Mutations in a nanobody designed against Shewanella SprT

Target, protein SprT from Shewanella: MPTHLTAQQIQQVHSKLEADYQKADAYFNQQFPRPELALTLRGKSAGTAHLQLNKIRLNPVLLKENFDAFIEHVIPHEVSHLLAYQLYGKVRPHGREWQSIMLKVFGQQPSTTHQLDIRSVQGKMFNYQCGCGVVPLTIRRHNKVVRGETKYRCRRCSETLAISDN

Starting nanobody, with residues numbered sequentially along the chain: QVQLQESGGGLVQPGGSLRLSCAASGTGAKVNAMGWYRQAPGKERELVASILAKGNINYAESVEGRFTISRDNVKNTLYLQMNSLKPEDTAMYYCRDIITNSWGQGTQVTVSS

Co-folded model of the target and the binder:
């Protein structure tokens, strides 16, 4: 794990998860099983709820960079999926059941999109050009070009890509 | 809405058994997420046992090992098998649909020598 979440930040995530479940327990006047929590999600997604496993996976890179948004929004979003599954069984992921839990238990307007800063997981892009126009390359590919280790070609015109000044 | 009807309460000696039933009826009646609760005189209503849509079961510590919650999704009926009853189990027992927060009228269980 290259991400440097502090022990305090990890504890805050676990504490928020438990707090959200305590809200649900109180609202429904019965105790829900607590999920496994893992910081193993990769890519552009903030989190996922694994219904049959009763498990939440969070993206540790996005969590580090968007900590307050994860605490306030991402965790209750994923918890609501698990709660809906346990109360209703299989339902539409963001259907009426999930929306009701978000609003009534967590006091949040149900939204299916997260407005997170994902620039670090998108990767820095470097503009290259050919006769077709601009082709962005990842930092990994850009570094190989700069060191002279490889050249990349446009998939449409087969021209060798050259770095752009723009 | 969902209507709930409990039955099976009564007077029983310590160490005895009772089986409570809760029939669910009405538009959209299901026994997906259900609970048994009880209220003794002068006390707050407390959870006894619950069963969720995917079969997760929860028991109060005081009844674990003695009581068994179950359901029949075809008959829309919830059950509570109560064994090894103690005077402390004396209470009004209520069936609840956790999703709709619907309650039955209750059935009295009295454990007395």
């Amino acid at each position: 794990m290259p991400t440097h979440l502090t022990a305090q930040q990890i504890q805050q995530v676990h504490s928020k998860l438990e707090a959200d479940y305590q809200k649900a327990d109180a609202y429904f006047n019965q105790q829900f099983p607590r999920p496994e929590l893992a910081l193993t999600l990769r890519g552009k997604s903030a989190g996922t709820a694994h219904l049959q496993l009763n498990k939440i996976r969070l993206n540790p890179v996005l969590l580090k960079e968007n900590f307050d948004a994860f605490i306030e929004h991402v965790i209750p979003h994923e918890v609501s999926h698990l709660l809906a599954y346990q109360l209703y069984g299989k339902v539409r992921p963001h259907g009426r059941e999930w929306q009701s839990i978000m609003l009534k238990v967590f006091g949040q307007q149900p939204s299916t999109t997260h407005q997170l800063d994902i620039r670090s997981v998108q990767g820095k892009m470097f503009n290259y050009q050919c006769g077709c126009g601009v082709v962005p390359l990842t930092i990994r590919r850009h570094n190989k070009v700069v060191r002279g280790e490889t050249k990349y070609r446009c998939r449409r015109c087969s021209e060798t890509l050259a770095i752009s000044d723009n | 809405q969902v209507q709930l009807q409990e039955s099976g309460g009564g007077l029983v000696q310590p160490g005895g058994s009772l089986r409570l039933s809760c029939a669910a009826s009405g538009t959209g009646a299901k026994v997906n997420a259900m609970g048994w609760y009880r209220q003794a005189p002068g006390k707050e209503r407390e959870l006894v046992a619950s069963i969720l849509a995917k079969g997760n079961i929860n028991y109060a510590e005081s009844v674990e090992g003695r009581f068994t919650i179950s359901r029949d999704n075809v008959k829309n009926t919830l059950y509570l098998q109560m064994n090894s009853l103690k005077p402390e189990d004396t209470a009004m027992y209520y069936c609840r649909d956790i999703i709709t927060n619907s309650w039955g009228q209750g059935t009295q269980v009295t454990v007395s020598s």

All structures and outcomes described here come from computation, and no affinity has been measured.

1. I99L is predicted to weaken binding greatly. In the parent, CDR3 residue I99 rests against L87 and Y88 on a target helix, whereas the mutant cannot be placed on the target with confidence. Leucine matches isoleucine in size and hydrophobicity but branches one carbon farther from the backbone, so side-chain shape probably matters here.

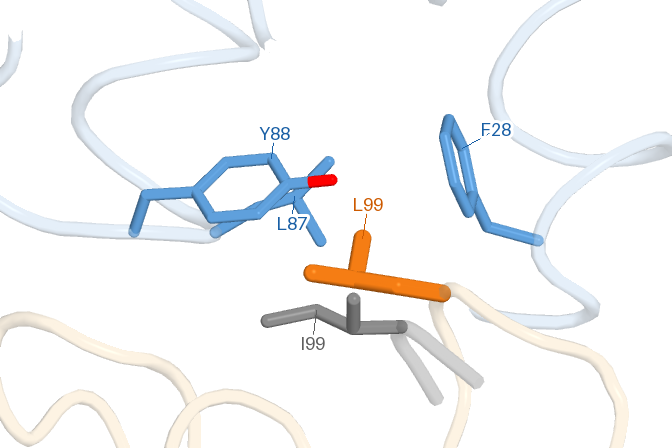
Close-up of I99L beside target F28, L87 and Y88, with the old side chain in gray, the new one in orange and the target's residues in blue. Only one of the repeated predictions is pictured each time, with dashes for its possible hydrogen bonds; a bond that most other predictions lack is treated as absent in the text.

2. With K54L + I98N, predicted affinity falls sharply. The parent's K54, in CDR2, lies against target Y85, and its I98, in CDR3, touches target F28 and Q30. No reliable complex emerges for the mutant. A polar asparagine may be a poor partner for the ring of F28, but its effect cannot be separated from that of the leucine.

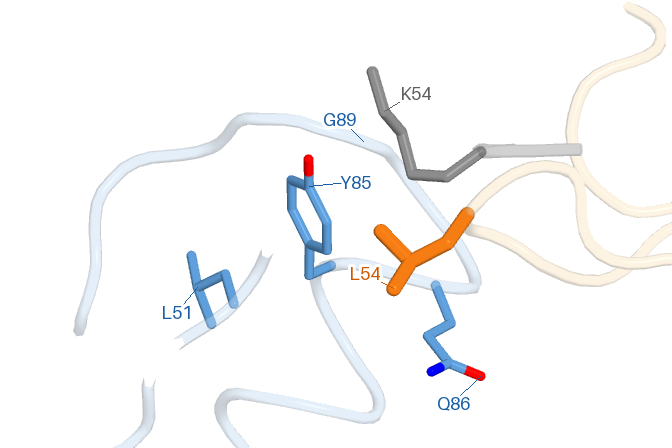
K54L laid onto the parent's pose, near target Y85, Q86 and G89.

3. The A53D + K54F mutant is far less likely to bind, by the model. In the parent, CDR2 residue A53 touches target Y88 and forms a backbone-to-backbone hydrogen bond with target Q86, while K54 meets target Y85. The mutant's placement is uncertain. Either a carboxylate or a rigid ring might disturb this close approach of the two main chains.

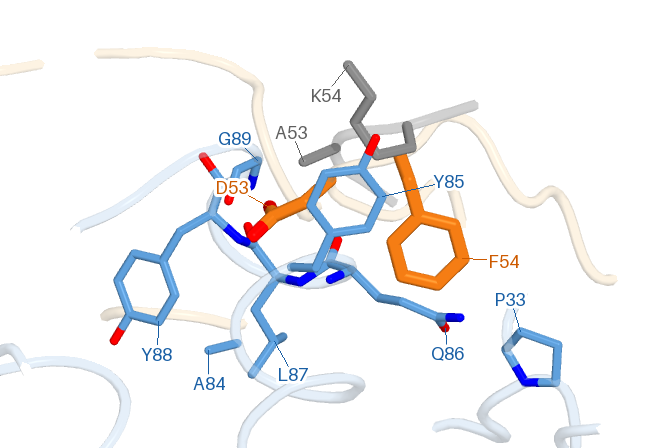
A53D + K54F superimposed on the parent's pose, with target Y85, Q86, L87 and Y88.

4. S50D + R96F is predicted to impair binding severely. Both mutations replace a hydrogen-bonding residue: S50 in CDR2 bonds to target Q30, and the nanobody's R96 in CDR3 bonds to the backbone of target F28. Phenylalanine has no side-chain donor, and aspartate puts a charge where a neutral hydroxyl was. Either could explain why the model finds no dependable pose.

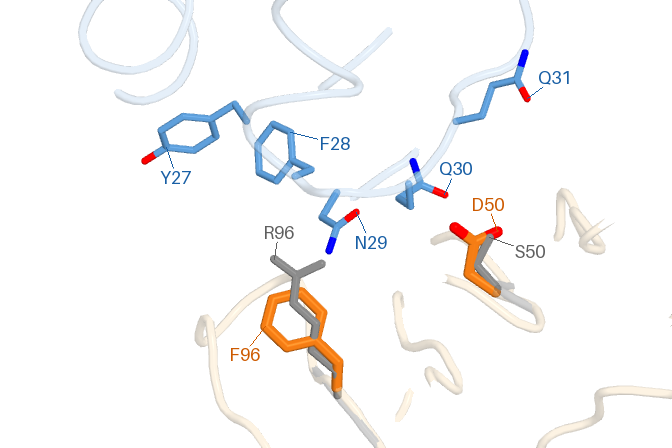
S50D + R96F laid onto the parent's pose, beside target F28, N29 and Q30.

5. Predicted affinity drops steeply for S50V + I99L, and no trustworthy complex is obtained. Valine cannot make the hydrogen bond that S50 forms with target Q30, while leucine reshapes the contact with target L87 and Y88. Because I99L alone already carries a large penalty, this mutant says little about the valine.

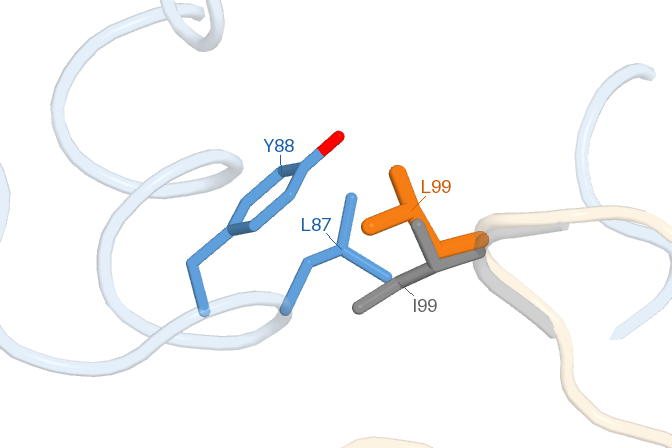
The I99L mutation overlaid on the parent's pose, with target L87 and Y88.

6. S50R alone makes the nanobody much less likely to bind, by the model, and leaves its position on the target unresolved. Arginine can donate hydrogen bonds, but it is charged and reaches far beyond the serine hydroxyl that meets target Q30. The likely inference is that this bond requires a short side chain.

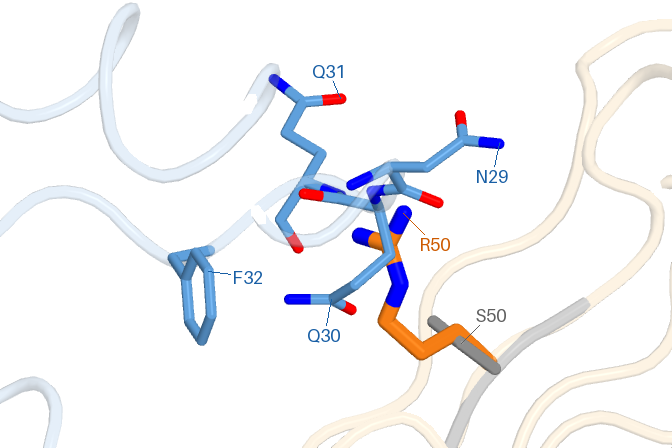
S50R superimposed on the parent's pose, near target N29, Q30, Q31 and F32.

7. N58K is predicted to weaken binding substantially. In the parent, N58 of CDR2 lies against Q31 in a target loop, and the mutant has no credible docked structure. A compact, neutral amide may suit this loop better than a long, positively charged lysine, although the parent's modest contact does not explain so large an effect.

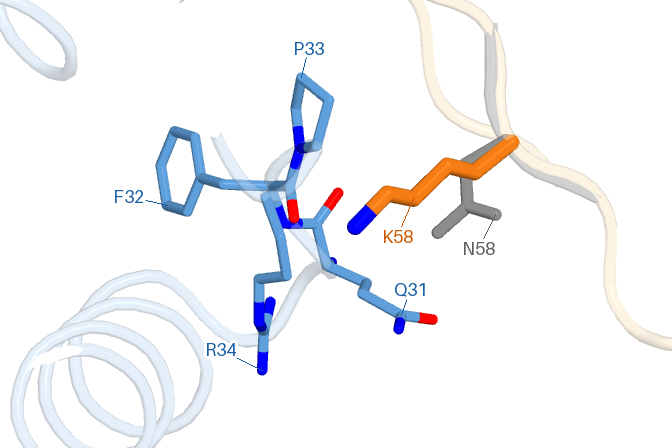
N58K laid onto the parent's pose, beside target Q31, F32, P33 and R34.

8. R96K + I99F is predicted to impair binding, though the complex holds together in the model. Lysine keeps the hydrogen bond that arginine makes to the backbone of target F28. F99 still touches target L87 and Y88 and also reaches target F28 and E97. Elsewhere, the nanobody's K54 gains contact with target G89, and its I98 with target L87. These contacts do not account for the decline, which could stem from either mutation: a broader interface need not be a better one.

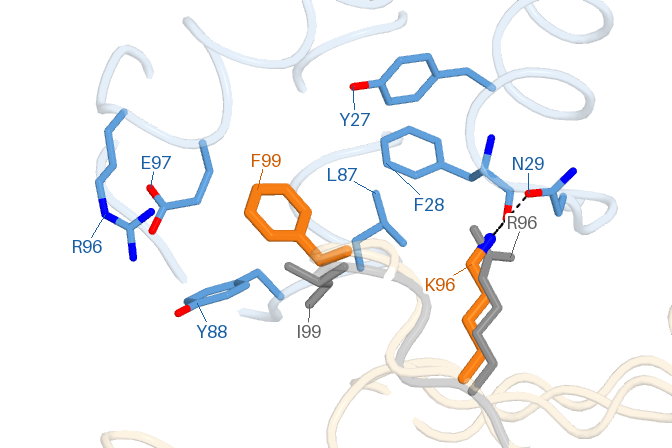
R96K + I99F in close-up, with target F28, L87, Y88 and E97.

9. For S50I + R96F, predicted affinity falls a long way, and the docking becomes unreliable. Neither hydrophobic side chain can reproduce the parent's hydrogen bonds, from S50 to target Q30 and from R96 to the backbone of target F28. Leaving those polar groups without partners is a plausible cost, but the share of each mutation is unknown.

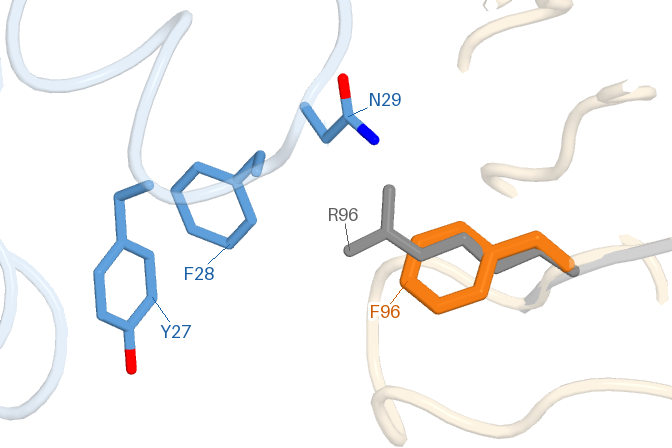
The R96F mutation overlaid on the parent's pose, near target Y27, F28 and N29.

10. By the model, R96Y + I98K is far less likely to bind than the parent, and no convincing arrangement is found. Tyrosine replaces the flexible donor to the backbone of target F28 with a stiff ring, while lysine brings a charge to where I98 meets target F28 and Q30. The parent's order, a basic residue at 96 and a hydrophobic one at 98, appears to suit this surface better.

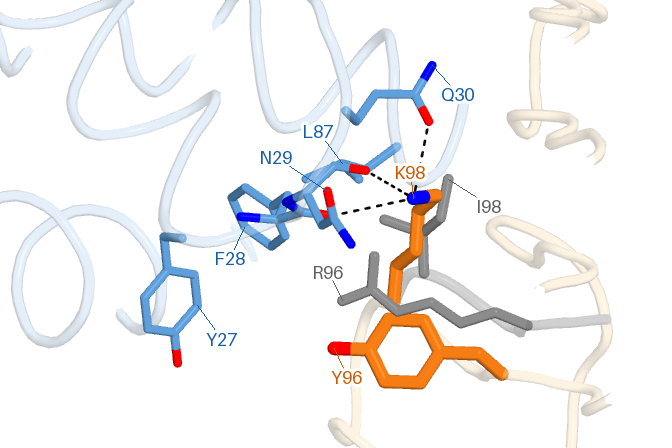
R96Y + I98K in close-up, with target F28, N29, Q30 and L87.

11. K54F + I99L is predicted to weaken binding markedly. The parent touches target Y85 through K54 and target L87 and Y88 through I99, but the mutant's contacts cannot be assigned reliably. Phenylalanine could in principle stack with Y85, yet it does not make up for I99L, which may account for the whole loss.

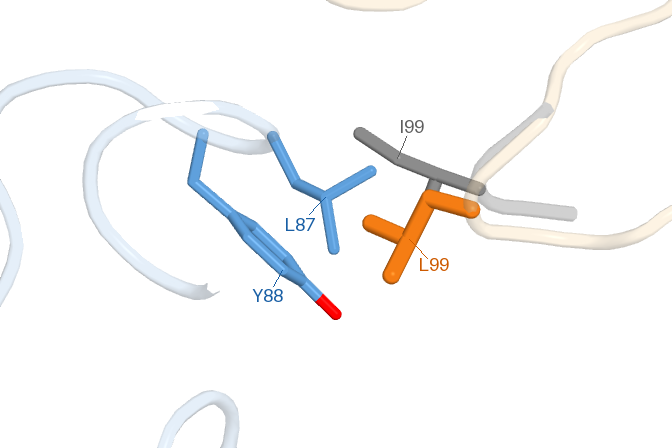
The I99L mutation beside target L87 and Y88.

12. A large fall in predicted affinity follows N32L + A33V, two mutations in CDR1. In the parent, N32 only grazes target L87 and Y88, while A33 sits against target L87. Larger hydrophobic side chains might seem suited to these neighbors, but the model cannot settle on a complex. The pair may alter the conformation of CDR1, and neither mutation is tested alone.

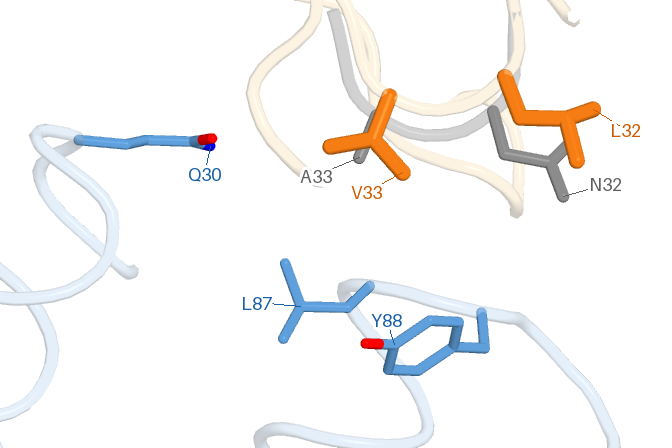
N32L + A33V in close-up, with target Q30, L87 and Y88.

13. K54A is predicted to strengthen binding. Alanine retains the lysine's contact with target Y85, adds one with target Q86, and forms a new backbone-to-backbone hydrogen bond with Q86, next to the one from A53. Removing the long, charged side chain probably lets CDR2 settle more closely against the end of the target helix. This mutant becomes the parent.

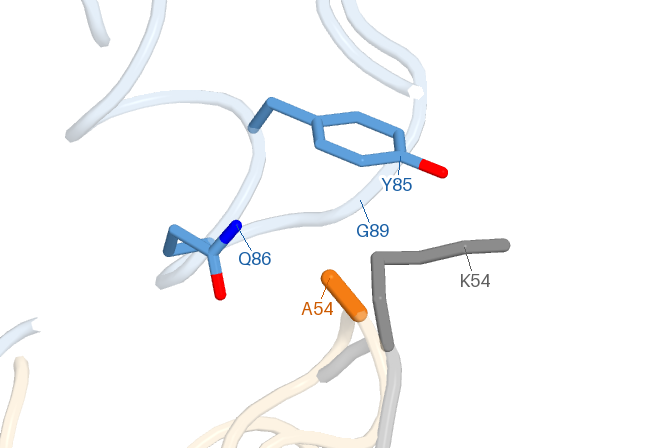
K54A in close-up, with target Y85, Q86 and G89.

14. S50Y + I98Q, made on the K54A parent, is predicted to impair binding heavily and yields no dependable structure. Tyrosine puts a large ring where serine bonds to target Q30, and glutamine makes the contact with target F28 and Q30 polar. Every replacement of I98 so far has been polar or charged and has fared poorly, but always alongside another mutation.

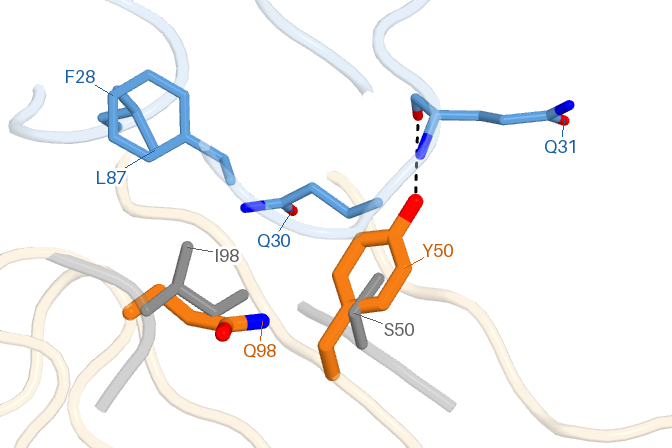
S50Y + I98Q in close-up, with target F28, Q30, Q31 and L87.

15. With A53W + A54M, predicted affinity falls. W53 keeps the backbone hydrogen bond to target Q86 and the contact with target Y88, and extends to target Y85 and G89. The nanobody's framework residue Y37 also gains a contact with target N29. M54 still touches target Y85 and Q86 but lacks the backbone hydrogen bond that A54 makes. That bond may be worth more than the added surface, consistent with a preference for a small residue at 54, although the tryptophan could also contribute.

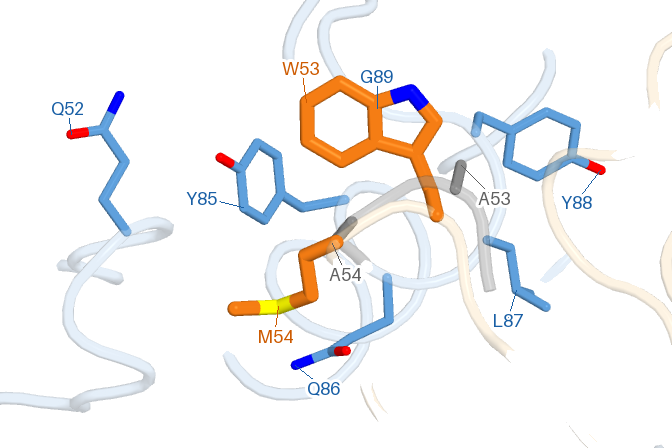
A53W + A54M in close-up, with target Y85, Q86, Y88 and G89.

16. On its own, S50Y leaves the nanobody much less likely to bind, by the model, with no well-defined pose. The tyrosine is therefore sufficient for a loss like that of mutant 14. It has a hydroxyl, as serine does, but carries it on a bulky ring, probably too far out to meet target Q30 in the same way. As with arginine, the ability to hydrogen-bond is not enough.

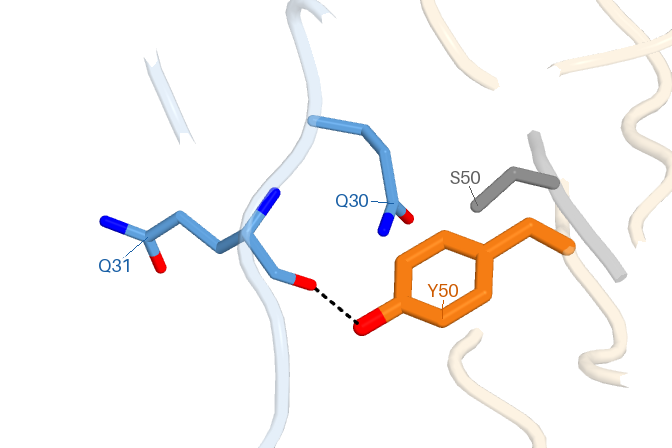
S50Y beside target Q30 and Q31.

17. L52I is predicted to weaken binding drastically. The parent's L52, in CDR2, bridges two parts of the target, touching Q30 and F32 in the loop and Q86 in the helix. The mutant cannot be docked with any certainty. Isoleucine branches nearer the backbone and may not span the same space, so here, as at position 99, the two isomers are not interchangeable.

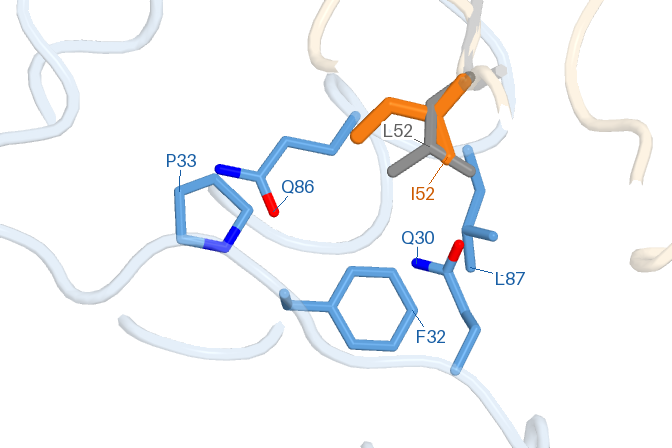
L52I in close-up, with target Q30, F32 and Q86.

18. A33T + N56Y is predicted to improve binding. In CDR1, T33 preserves the alanine's contact with target L87 and adds a hydrogen bond to that residue's backbone. In CDR2, Y56 lies against target P33 as the asparagine did, and aromatic rings generally pair well with proline. The gain comes despite the loss of the parent's hydrogen bonds from N58 to target Q30 and the backbone of target Q31. Either mutation, or both, could be responsible, and both are kept.

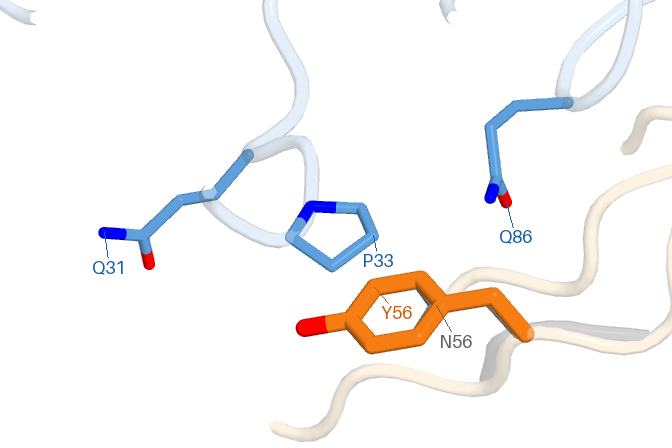
The N56Y mutation beside target Q31, P33 and Q86.

The best design overall is A33T + K54A + N56Y. Its modelled interface is confident, and it is predicted to bind far more strongly than the starting nanobody.

Final sequence: QVQLQESGGGLVQPGGSLRLSCAASGTGAKVNTMGWYRQAPGKERELVASILAAGYINYAESVEGRFTISRDNVKNTLYLQMNSLKPEDTAMYYCRDIITNSWGQGTQVTVSS

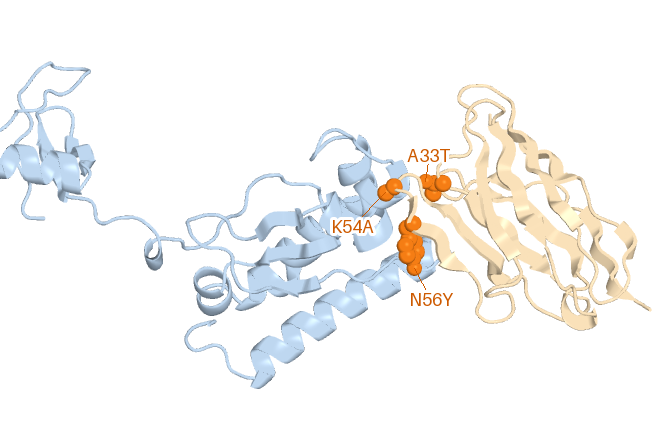
The whole final complex, with the target in pale blue, the nanobody in pale orange and the side chains that differ from the start as orange spheres.

The predictions favor a binder that engages two neighboring stretches of SprT: F28 with the loop from N29 to P33, and the helix end from Y85 to Y88. On the first, they favor a small hydroxyl at nanobody position 50 for target Q30, arginine at 96 for the backbone of target F28, and a hydrophobic side chain at 98 against target F28 and Q30. The evidence for 96 and 98 comes only from paired mutations. Framework residues Y37 and L47, which are never varied, add a hydrogen bond to the backbone of target N29 and a contact with target Q30. Tyrosine at 56 appears to suit target P33, and leucine at 52 links the two stretches.

At the helix end, the predictions favor access to the target's backbone. Alanines at nanobody positions 53 and 54 accompany main-chain hydrogen bonds to target Q86, threonine at 33 bonds to the backbone of target L87, and isoleucine at 99 fits against target L87 and Y88. Of the mutations kept, only K54A is shown to help by itself.

The clearest changes to avoid, according to the model, are large side chains at nanobody position 50, lysine at 58, and exchanges between leucine and isoleucine at 52 or 99. Paired mutations also argue, less firmly, against bulk at 53 and 54, aromatic residues at 96, polar residues at 98, and leucine at 32 together with valine at 33. Overall, close fit and well-placed hydrogen bonds appear to count for more on this target than additional contact surface.